# Designing a Minibinder Against Prefoldin Subunit 1

The target is prefoldin subunit 1 from leotiomyceta: MSIPNEALQKLLQEIETRALASQQQIGITKAQMTARQRDIRMLQLTSKELSELPSETKVYEGVGKMFVNVPIDSVNKRLTRESSEASTEITNLEKKLEYHETTHRTSRDNLEQILKSGSKA

The starting design is a 65-residue minibinder: GADDRVRAIRYGGRQLLVVNDESPEVRAALEQGQRDFAEYADTEAEARAIFQRVFEAIREILRRR

In silico complex, binder last:
């Protein structure tokens, strides 16, 4: 069976679209990882600043429509939890990045194989 | 100085206001901040603006001393 020229062109376009989409997702995923890494650095700096404060120091936080005095220990517990959550998200993003990189590489390989087969014909 | 008595620290995408002063003027500024949050903090941008205004108001009170 031969593939009509129109069907071949549509196949090539679909592969190119998938390669472009996966390349776009690689960029988005890397940006998300960078943002989460920055979040962890900011959380560590905040924890250090809080640890240097006198024990009686008052701190206030705006949460939604509330602006409330918060215990420093409560803030530190949240910082630890948020850092752990960000680390877990980075691990998940690394898996997502590998998926998109594999998809992109496979799409590029498929395109090259189709073009090479057509060139030989 | 004023930097030791009032600071703003970023915290998990939010902000903390550190206040080491118990004067009536500073307390009044904090209470106004509480009212402004309750009335006007409908978006994250509005909440940040109110936070910044409270911080600057307290910083100015302390600078005058």

The site comprises a target strand region, from Lys58 to Phe67, and two neighbouring helices. The binder's strand 2 pairs with the backbone of target Lys58 and Tyr60, strand 1 lies against the target helices, and binder helices 1 and 2 meet target Phe67.

All structures here are modeled, so every effect on binding is a prediction, not a measurement. Each variant is built from and compared with the template, the best design so far.

## The strands and the target's charged residues

Arg14→Met + Leu17→Gly underperforms severely in silico, and no reliable complex emerges. In the template, binder Arg14 forms salt bridges with target Glu61 and Glu82, while Leu17 pairs with the backbone of target Tyr60 and rests on Phe67. Methionine has no charge, and glycine has no side chain and favors strands poorly. Either edit could be responsible.

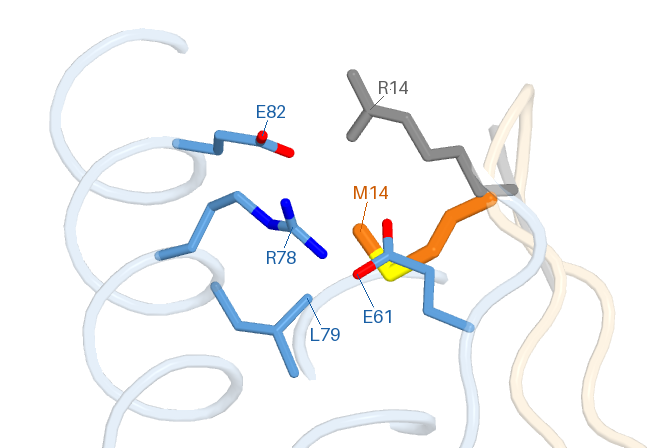
Arg14→Met near target Glu61, Arg78, Leu79 and Glu82, with the old side chain gray, the new one orange and target residues blue. Here and below, any dashes link polar atoms that lie close in one sampled model; the description keeps to bonds found in a majority of the models.

Phe37→Ile + Asp42→Glu is expected to be a much weaker binder. Phe37, in helix 1, lies against target Gly62, Met66 and Phe67, whereas isoleucine meets Lys65 and Phe67. In the following loop, glutamate keeps the charge of Asp42 but loses its salt bridge to target Lys65, suggesting that reach matters too. New hydrogen bonds elsewhere do not rescue the variant.

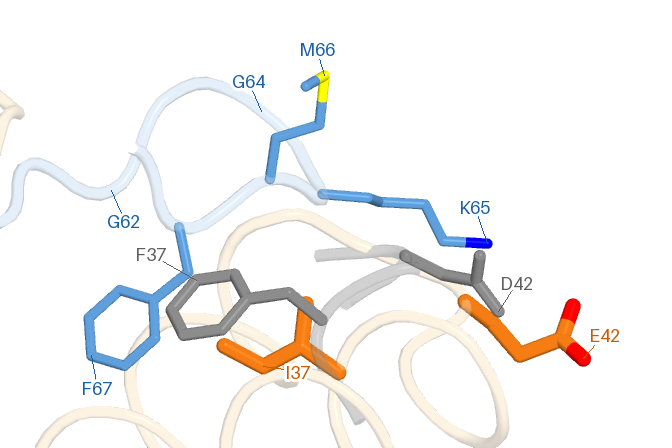
Phe37→Ile + Asp42→Glu beside target Gly62 and Gly64 through Phe67.

Tyr11→Phe + Gln15→His is a poorer predicted binder. Tyr11, on strand 1, nestles against the target helices and hydrogen-bonds to target Arg78. Phenylalanine lacks the hydroxyl and loses that bond, settling against target Leu43, Thr46 and Leu79. This loss may outweigh the backbone bond that His15 gains with target Gly62.

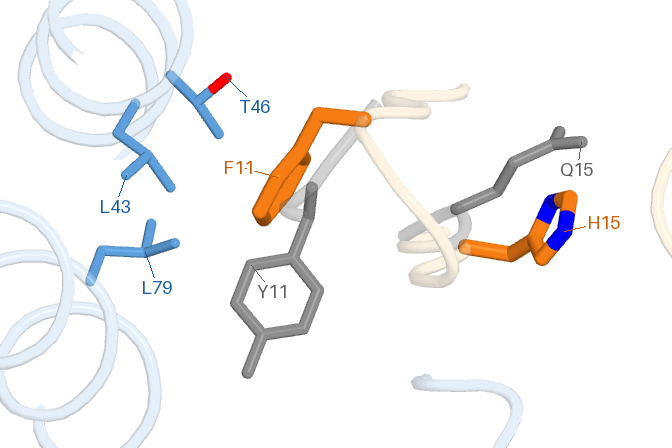
Tyr11→Phe + Gln15→His near target Leu43, Thr46 and Leu79, with the old binder overlaid on the new pose.

With Arg14→Glu + Ala41→Leu, binding is far less likely by the model, which finds no dependable placement. Glutamate reverses the charge facing target Glu61 and Glu82. Leucine adds bulk to a loop where Ala41 only grazes target Gly64 and Lys65. This pair alone cannot separate repulsion from crowding.

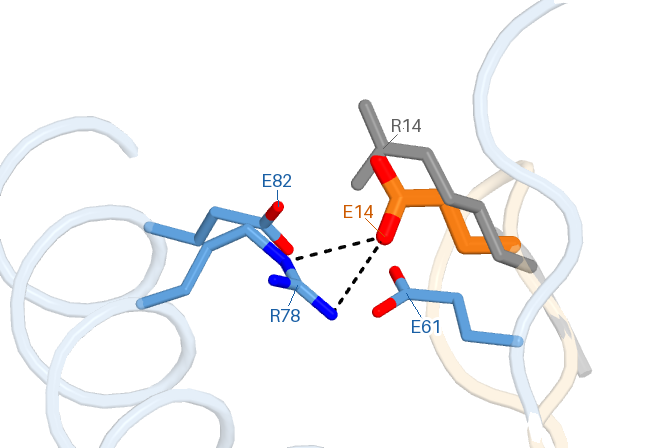
Arg14→Glu beside target Glu61, Arg78 and Glu82.

Arg14→Glu + Val18→Ala + Val54→Thr is superior by the score and becomes the template. Glu14 gives up the salt bridges and sits near the like charge of target Glu61. Ala18 still touches target Leu53, while Thr54, in helix 2, largely withdraws from target Phe67. Meanwhile, binder Ile9 reaches target Leu53, and Tyr11 adds packing and a hydrogen bond with target Glu82.

A smaller residue at 18 may let the strands seat differently, although no edit can be credited alone. The Arg14 salt bridges are evidently dispensable here, which shifts suspicion in the earlier variants toward Gly17 and Leu41.

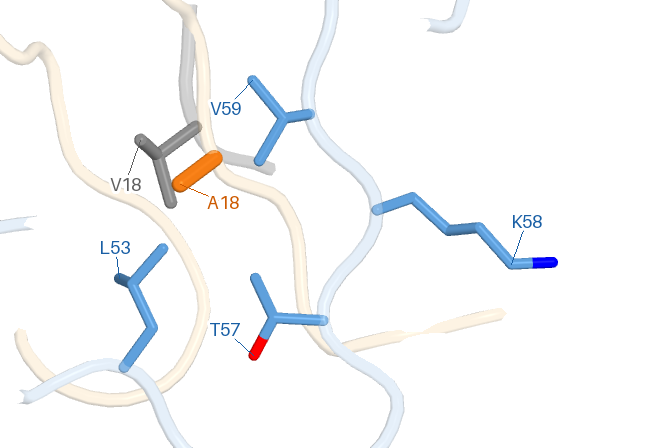
Val18→Ala beside target Leu53, Thr57, Lys58 and Val59.

## The surface around target Tyr60 and Phe67

Glu14→Asp + Leu17→Phe + Glu39→Arg underperforms the new template in silico. Phe17 preserves the strand pairing and touches both target Tyr60 and Phe67. Asp14 retreats from target Glu61, and Arg39, in helix 1, makes no lasting contact. Binder Ile9 loses target Thr46, but other packing is gained, so the contacts offer no clear explanation.

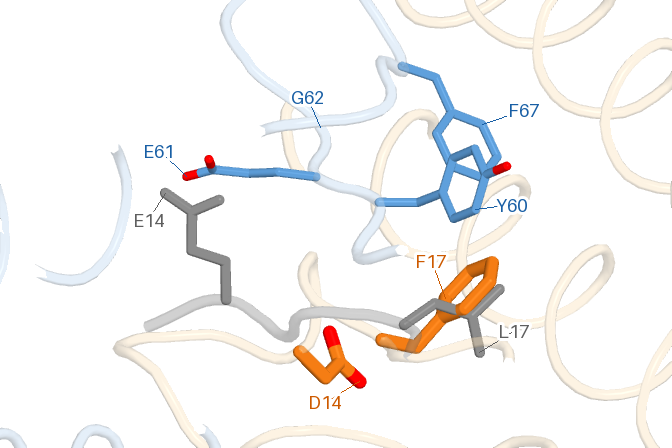
Leu17→Phe + Glu14→Asp near target Tyr60, Glu61, Gly62 and Phe67.

Tyr11→Lys + Leu17→Ile + Asp42→Tyr is a far poorer predicted binder. Lysine merely brushes target Thr46, abandoning the tyrosine's broad packing and its hydrogen bonds to target Arg78 and Glu82. Tyr42 cannot replace the salt bridge to target Lys65. Since Ile17 keeps leucine's contacts, the other two edits are the likelier causes.

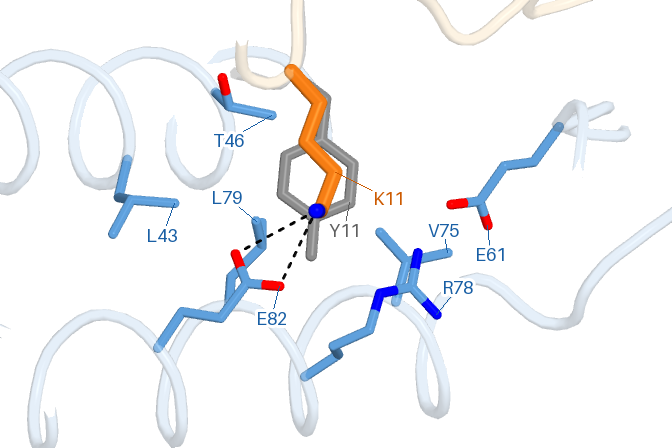
Tyr11→Lys among target Leu43, Thr46, Glu61, Val75, Arg78, Leu79 and Glu82.

Gln15→Val + Leu17→Tyr + Ala38→Val is inferior by the score. Val15, like glutamine, scarcely reaches target Tyr60. Tyr17 maintains the backbone pairing but no longer rests on target Phe67, and Val38, in helix 1, loses alanine's backbone hydrogen bond to target Lys65. The larger side chains may fit this surface less closely.

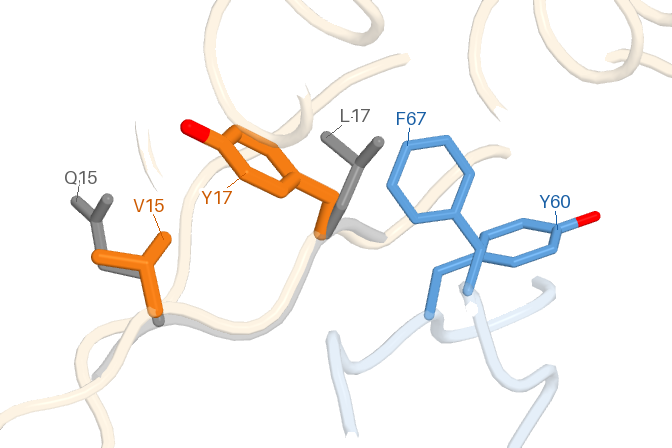
Leu17→Tyr + Gln15→Val beside target Tyr60 and Phe67.

Val19→Thr + Phe37→Leu is much less likely to bind, by the model, and its position on the target is uncertain. Val19 pairs with the backbone of target Lys58 and leans on Tyr60, so threonine puts a hydroxyl into a nonpolar contact. Leucine removes the ring that meets target Gly62 and Phe67. Both edits plausibly erode hydrophobic packing.

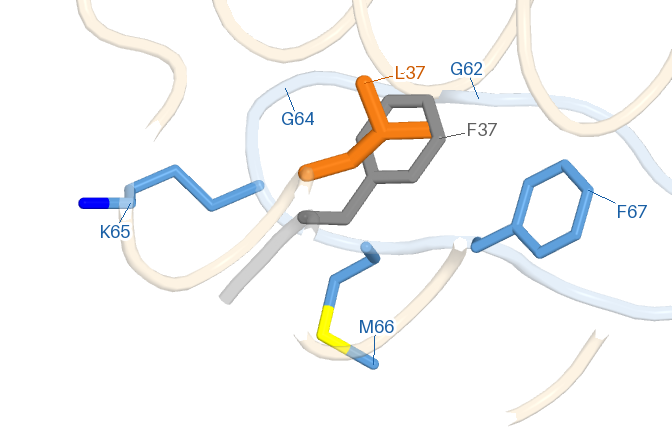
Phe37→Leu near target Gly62 and Gly64 through Phe67, with the variant overlaid on the template's pose.

## The strands near target Leu53 and Val59

Ala18→Phe + Glu22→Ala + Asp42→Ala underperforms by a wide margin in silico, yielding no trustworthy complex. A phenyl ring may be too large for the place Ala18 occupies against target Leu53. However, Ala42 also removes the charge that pairs with target Lys65. Loop residue Glu22 has only a glancing contact with target Lys58 to lose.

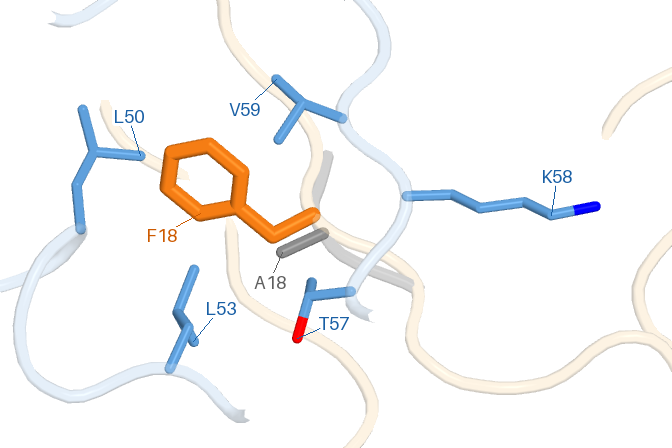
Ala18→Phe among target Leu50, Leu53, Thr57, Lys58 and Val59.

Ala18→Lys + Leu30→Tyr + Ala38→Gly is expected to be a far weaker binder, again without a reliable pose. Lysine brings a long, charged chain to nonpolar target Leu53. In helix 1, tyrosine enlarges the residue resting on target Tyr60, and glycine may loosen the backbone that bonds to target Lys65.

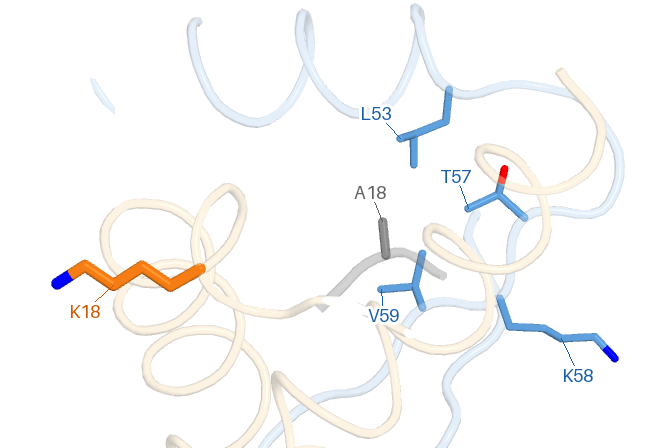
Ala18→Lys near target Leu53, Thr57, Lys58 and Val59, with the variant superposed on the template's pose.

Arg7→Leu + Tyr11→Phe + Leu16→Asp is greatly inferior by the score, and the model cannot place it with confidence. The edits remove Arg7's charge opposite target Glu49 and the Tyr11 hydroxyl. They also put a carboxylate where Leu16 lies against target Val59 and Glu61, which could cost both desolvation and repulsion.

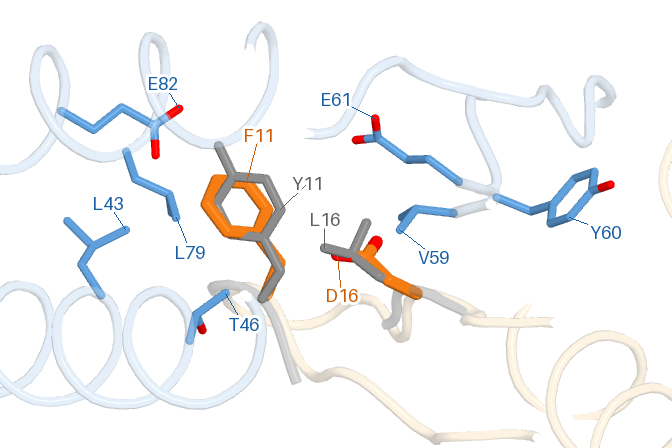
Tyr11→Phe + Leu16→Asp near target Leu43, Thr46, Val59, Tyr60, Glu61, Leu79 and Glu82, with the variant overlaid on the template's pose.

For Ala18→Glu + Asp42→Val, the result is a much poorer predicted binder with no settled binding mode. The edits put a charge against nonpolar target Leu53 and a nonpolar group beside charged target Lys65. Either mismatch might suffice.

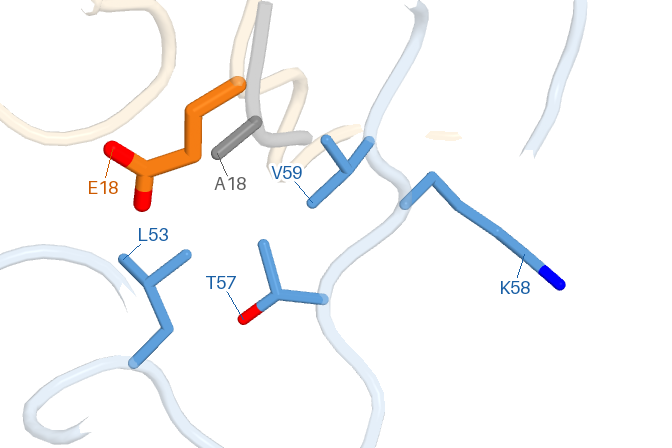
Ala18→Glu beside target Leu53, Thr57, Lys58 and Val59.

Ala18→Pro + Phe37→Pro + Asp42→Pro also underperforms heavily in silico and gives no credible complex. Proline lacks an amide hydrogen and restricts the backbone, so it may distort both strand 2 and helix 1. The ring against target Phe67 and the charge facing target Lys65 disappear as well.

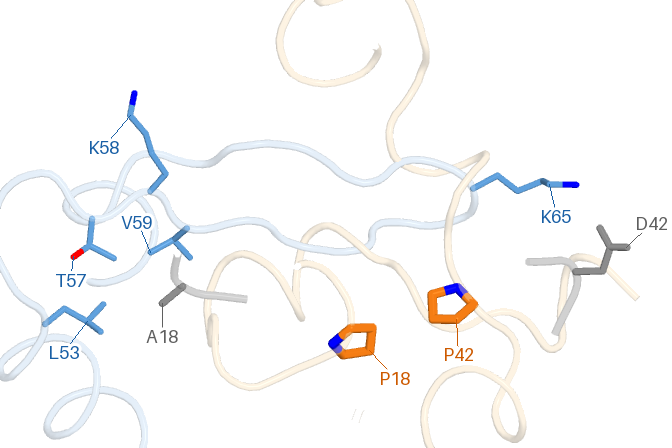
Ala18→Pro + Asp42→Pro near target Leu53, Thr57, Lys58, Val59 and Lys65, with the variant superposed on the template's pose.

## The flanks of the paired strands

Ala8→Glu + Ile9→Leu + Leu17→His is far less likely to bind, by the model. Glu8 has no stable contact, while Leu9 keeps target Glu49 but trades Thr46 and Leu53 for Leu50. His17 retains the strand pairing yet leaves target Phe67, and binder Ala38 loses its hydrogen bond to target Lys65. Histidine's polar ring may be a poor substitute for leucine here.

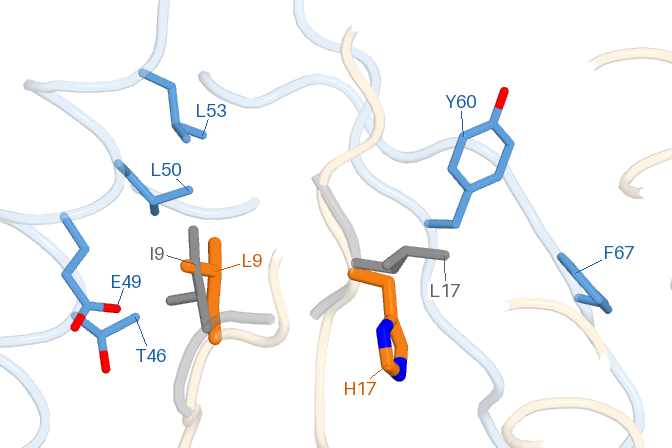
Ile9→Leu + Leu17→His near target Thr46, Glu49, Leu50, Leu53, Tyr60 and Phe67.

Ala41→Gly + Ala47→Arg outperforms the template in silico and replaces it. Gly41 just skims target Lys65, and Arg47, in helix 2, comes into faint contact with target Gly64. Binder Phe37 loses its contact with target Gly62. These changes do not explain the gain. Glycine may ease the loop's turn, consistent with the earlier result for Leu41, but neither edit is tested alone.

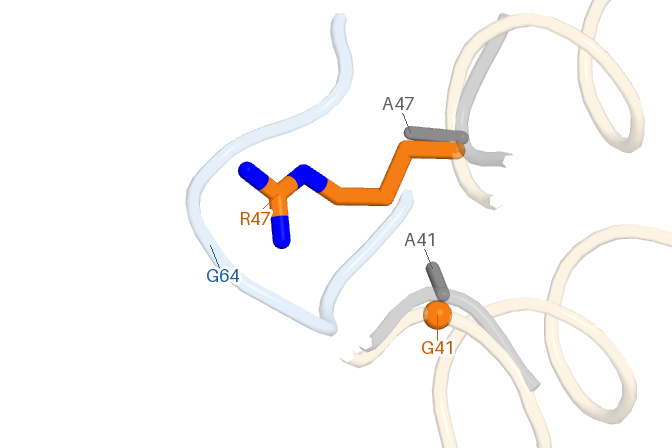
Ala41→Gly + Ala47→Arg near target Gly64.

Gln15→Leu + Asn20→His is about level by the score, so the template stays. Leu15 remains at the fringe of target Tyr60. In the loop after strand 2, Asn20 touches target Thr57, and histidine extends this to Pro54 and Glu56 while hydrogen-bonding to the Ser55 backbone. The extra contacts bring no evident predicted benefit.

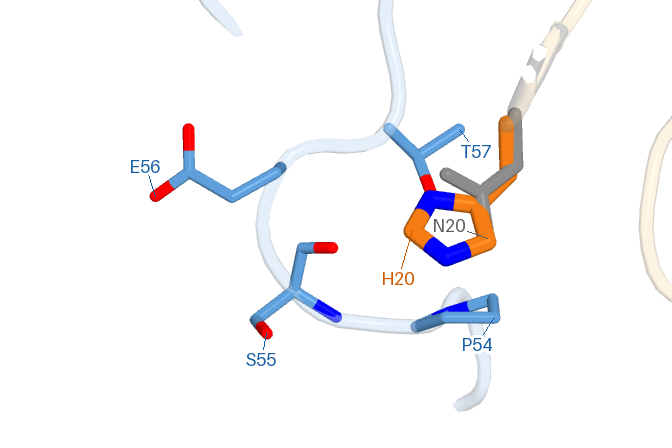
Asn20→His beside target Pro54, Ser55, Glu56 and Thr57.

Gln15→Leu + Glu31→Arg likewise performs much as the template does in silico and is not retained. Position 15 still hardly meets target Tyr60, and position 31, in helix 1, has no persistent contact with either charge. Binder Arg7 loses its salt bridge to target Glu49, apparently at little cost.

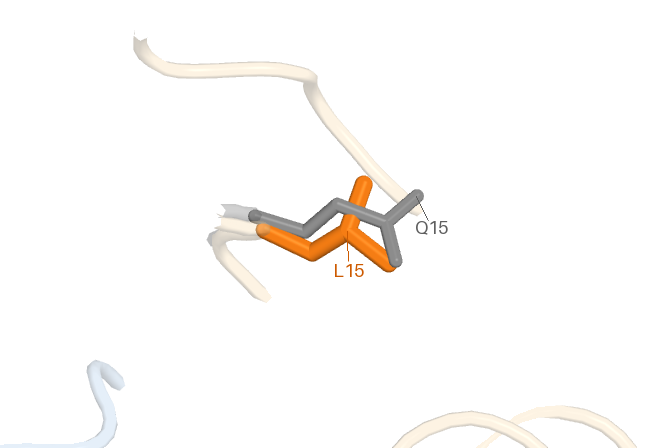
Gln15→Leu, with no target residue close enough to be drawn.

## The complete interface

The best design carries Arg14→Glu + Val18→Ala + Ala41→Gly + Ala47→Arg + Val54→Thr. It is expected to be a much stronger binder than the start, and its interface is modeled with confidence.

Its sequence is: GADDRVRAIRYGGEQLLAVNDESPEVRAALEQGQRDFAEYGDTEAERRAIFQRTFEAIREILRRR

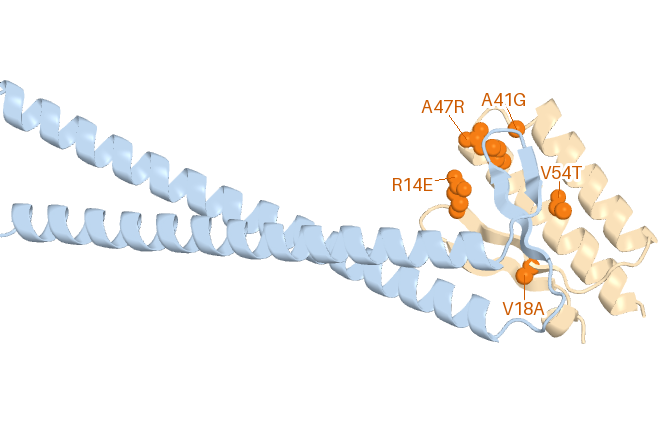
The final complex, with the target pale blue, the binder pale orange and side chains that differ from the start as orange spheres.

Because every variant combines edits, preferences at single positions remain inferences. The predictions favor a binder strand that pairs with target Lys58 and Tyr60 and carries nonpolar side chains: Leu16 against target Val59, Leu17 against Phe67, a small residue at 18 against Leu53, and Val19 against Tyr60. On the adjacent strand, they favor Ile9 near target Leu53 and a tyrosine at 11, which both packs against the target helices and hydrogen-bonds to Arg78 and Glu82.

Across the strand pair, the favored arrangement has aromatic Phe37 on target Phe67, supported by binder Gln34 and Phe51. Target Lys65 is met by the backbone of Ala38 and the short acidic side chain of Asp42, with a small residue at 41. Binder positions 15, 20 and 31 appear more tolerant, and position 14 need not be positive.

The predictions argue against bulk or charge at 18, an acid at 16, proline in the binding strand or helix, and replacing Tyr11, Leu17, Phe37 or Asp42, even with close chemical relatives.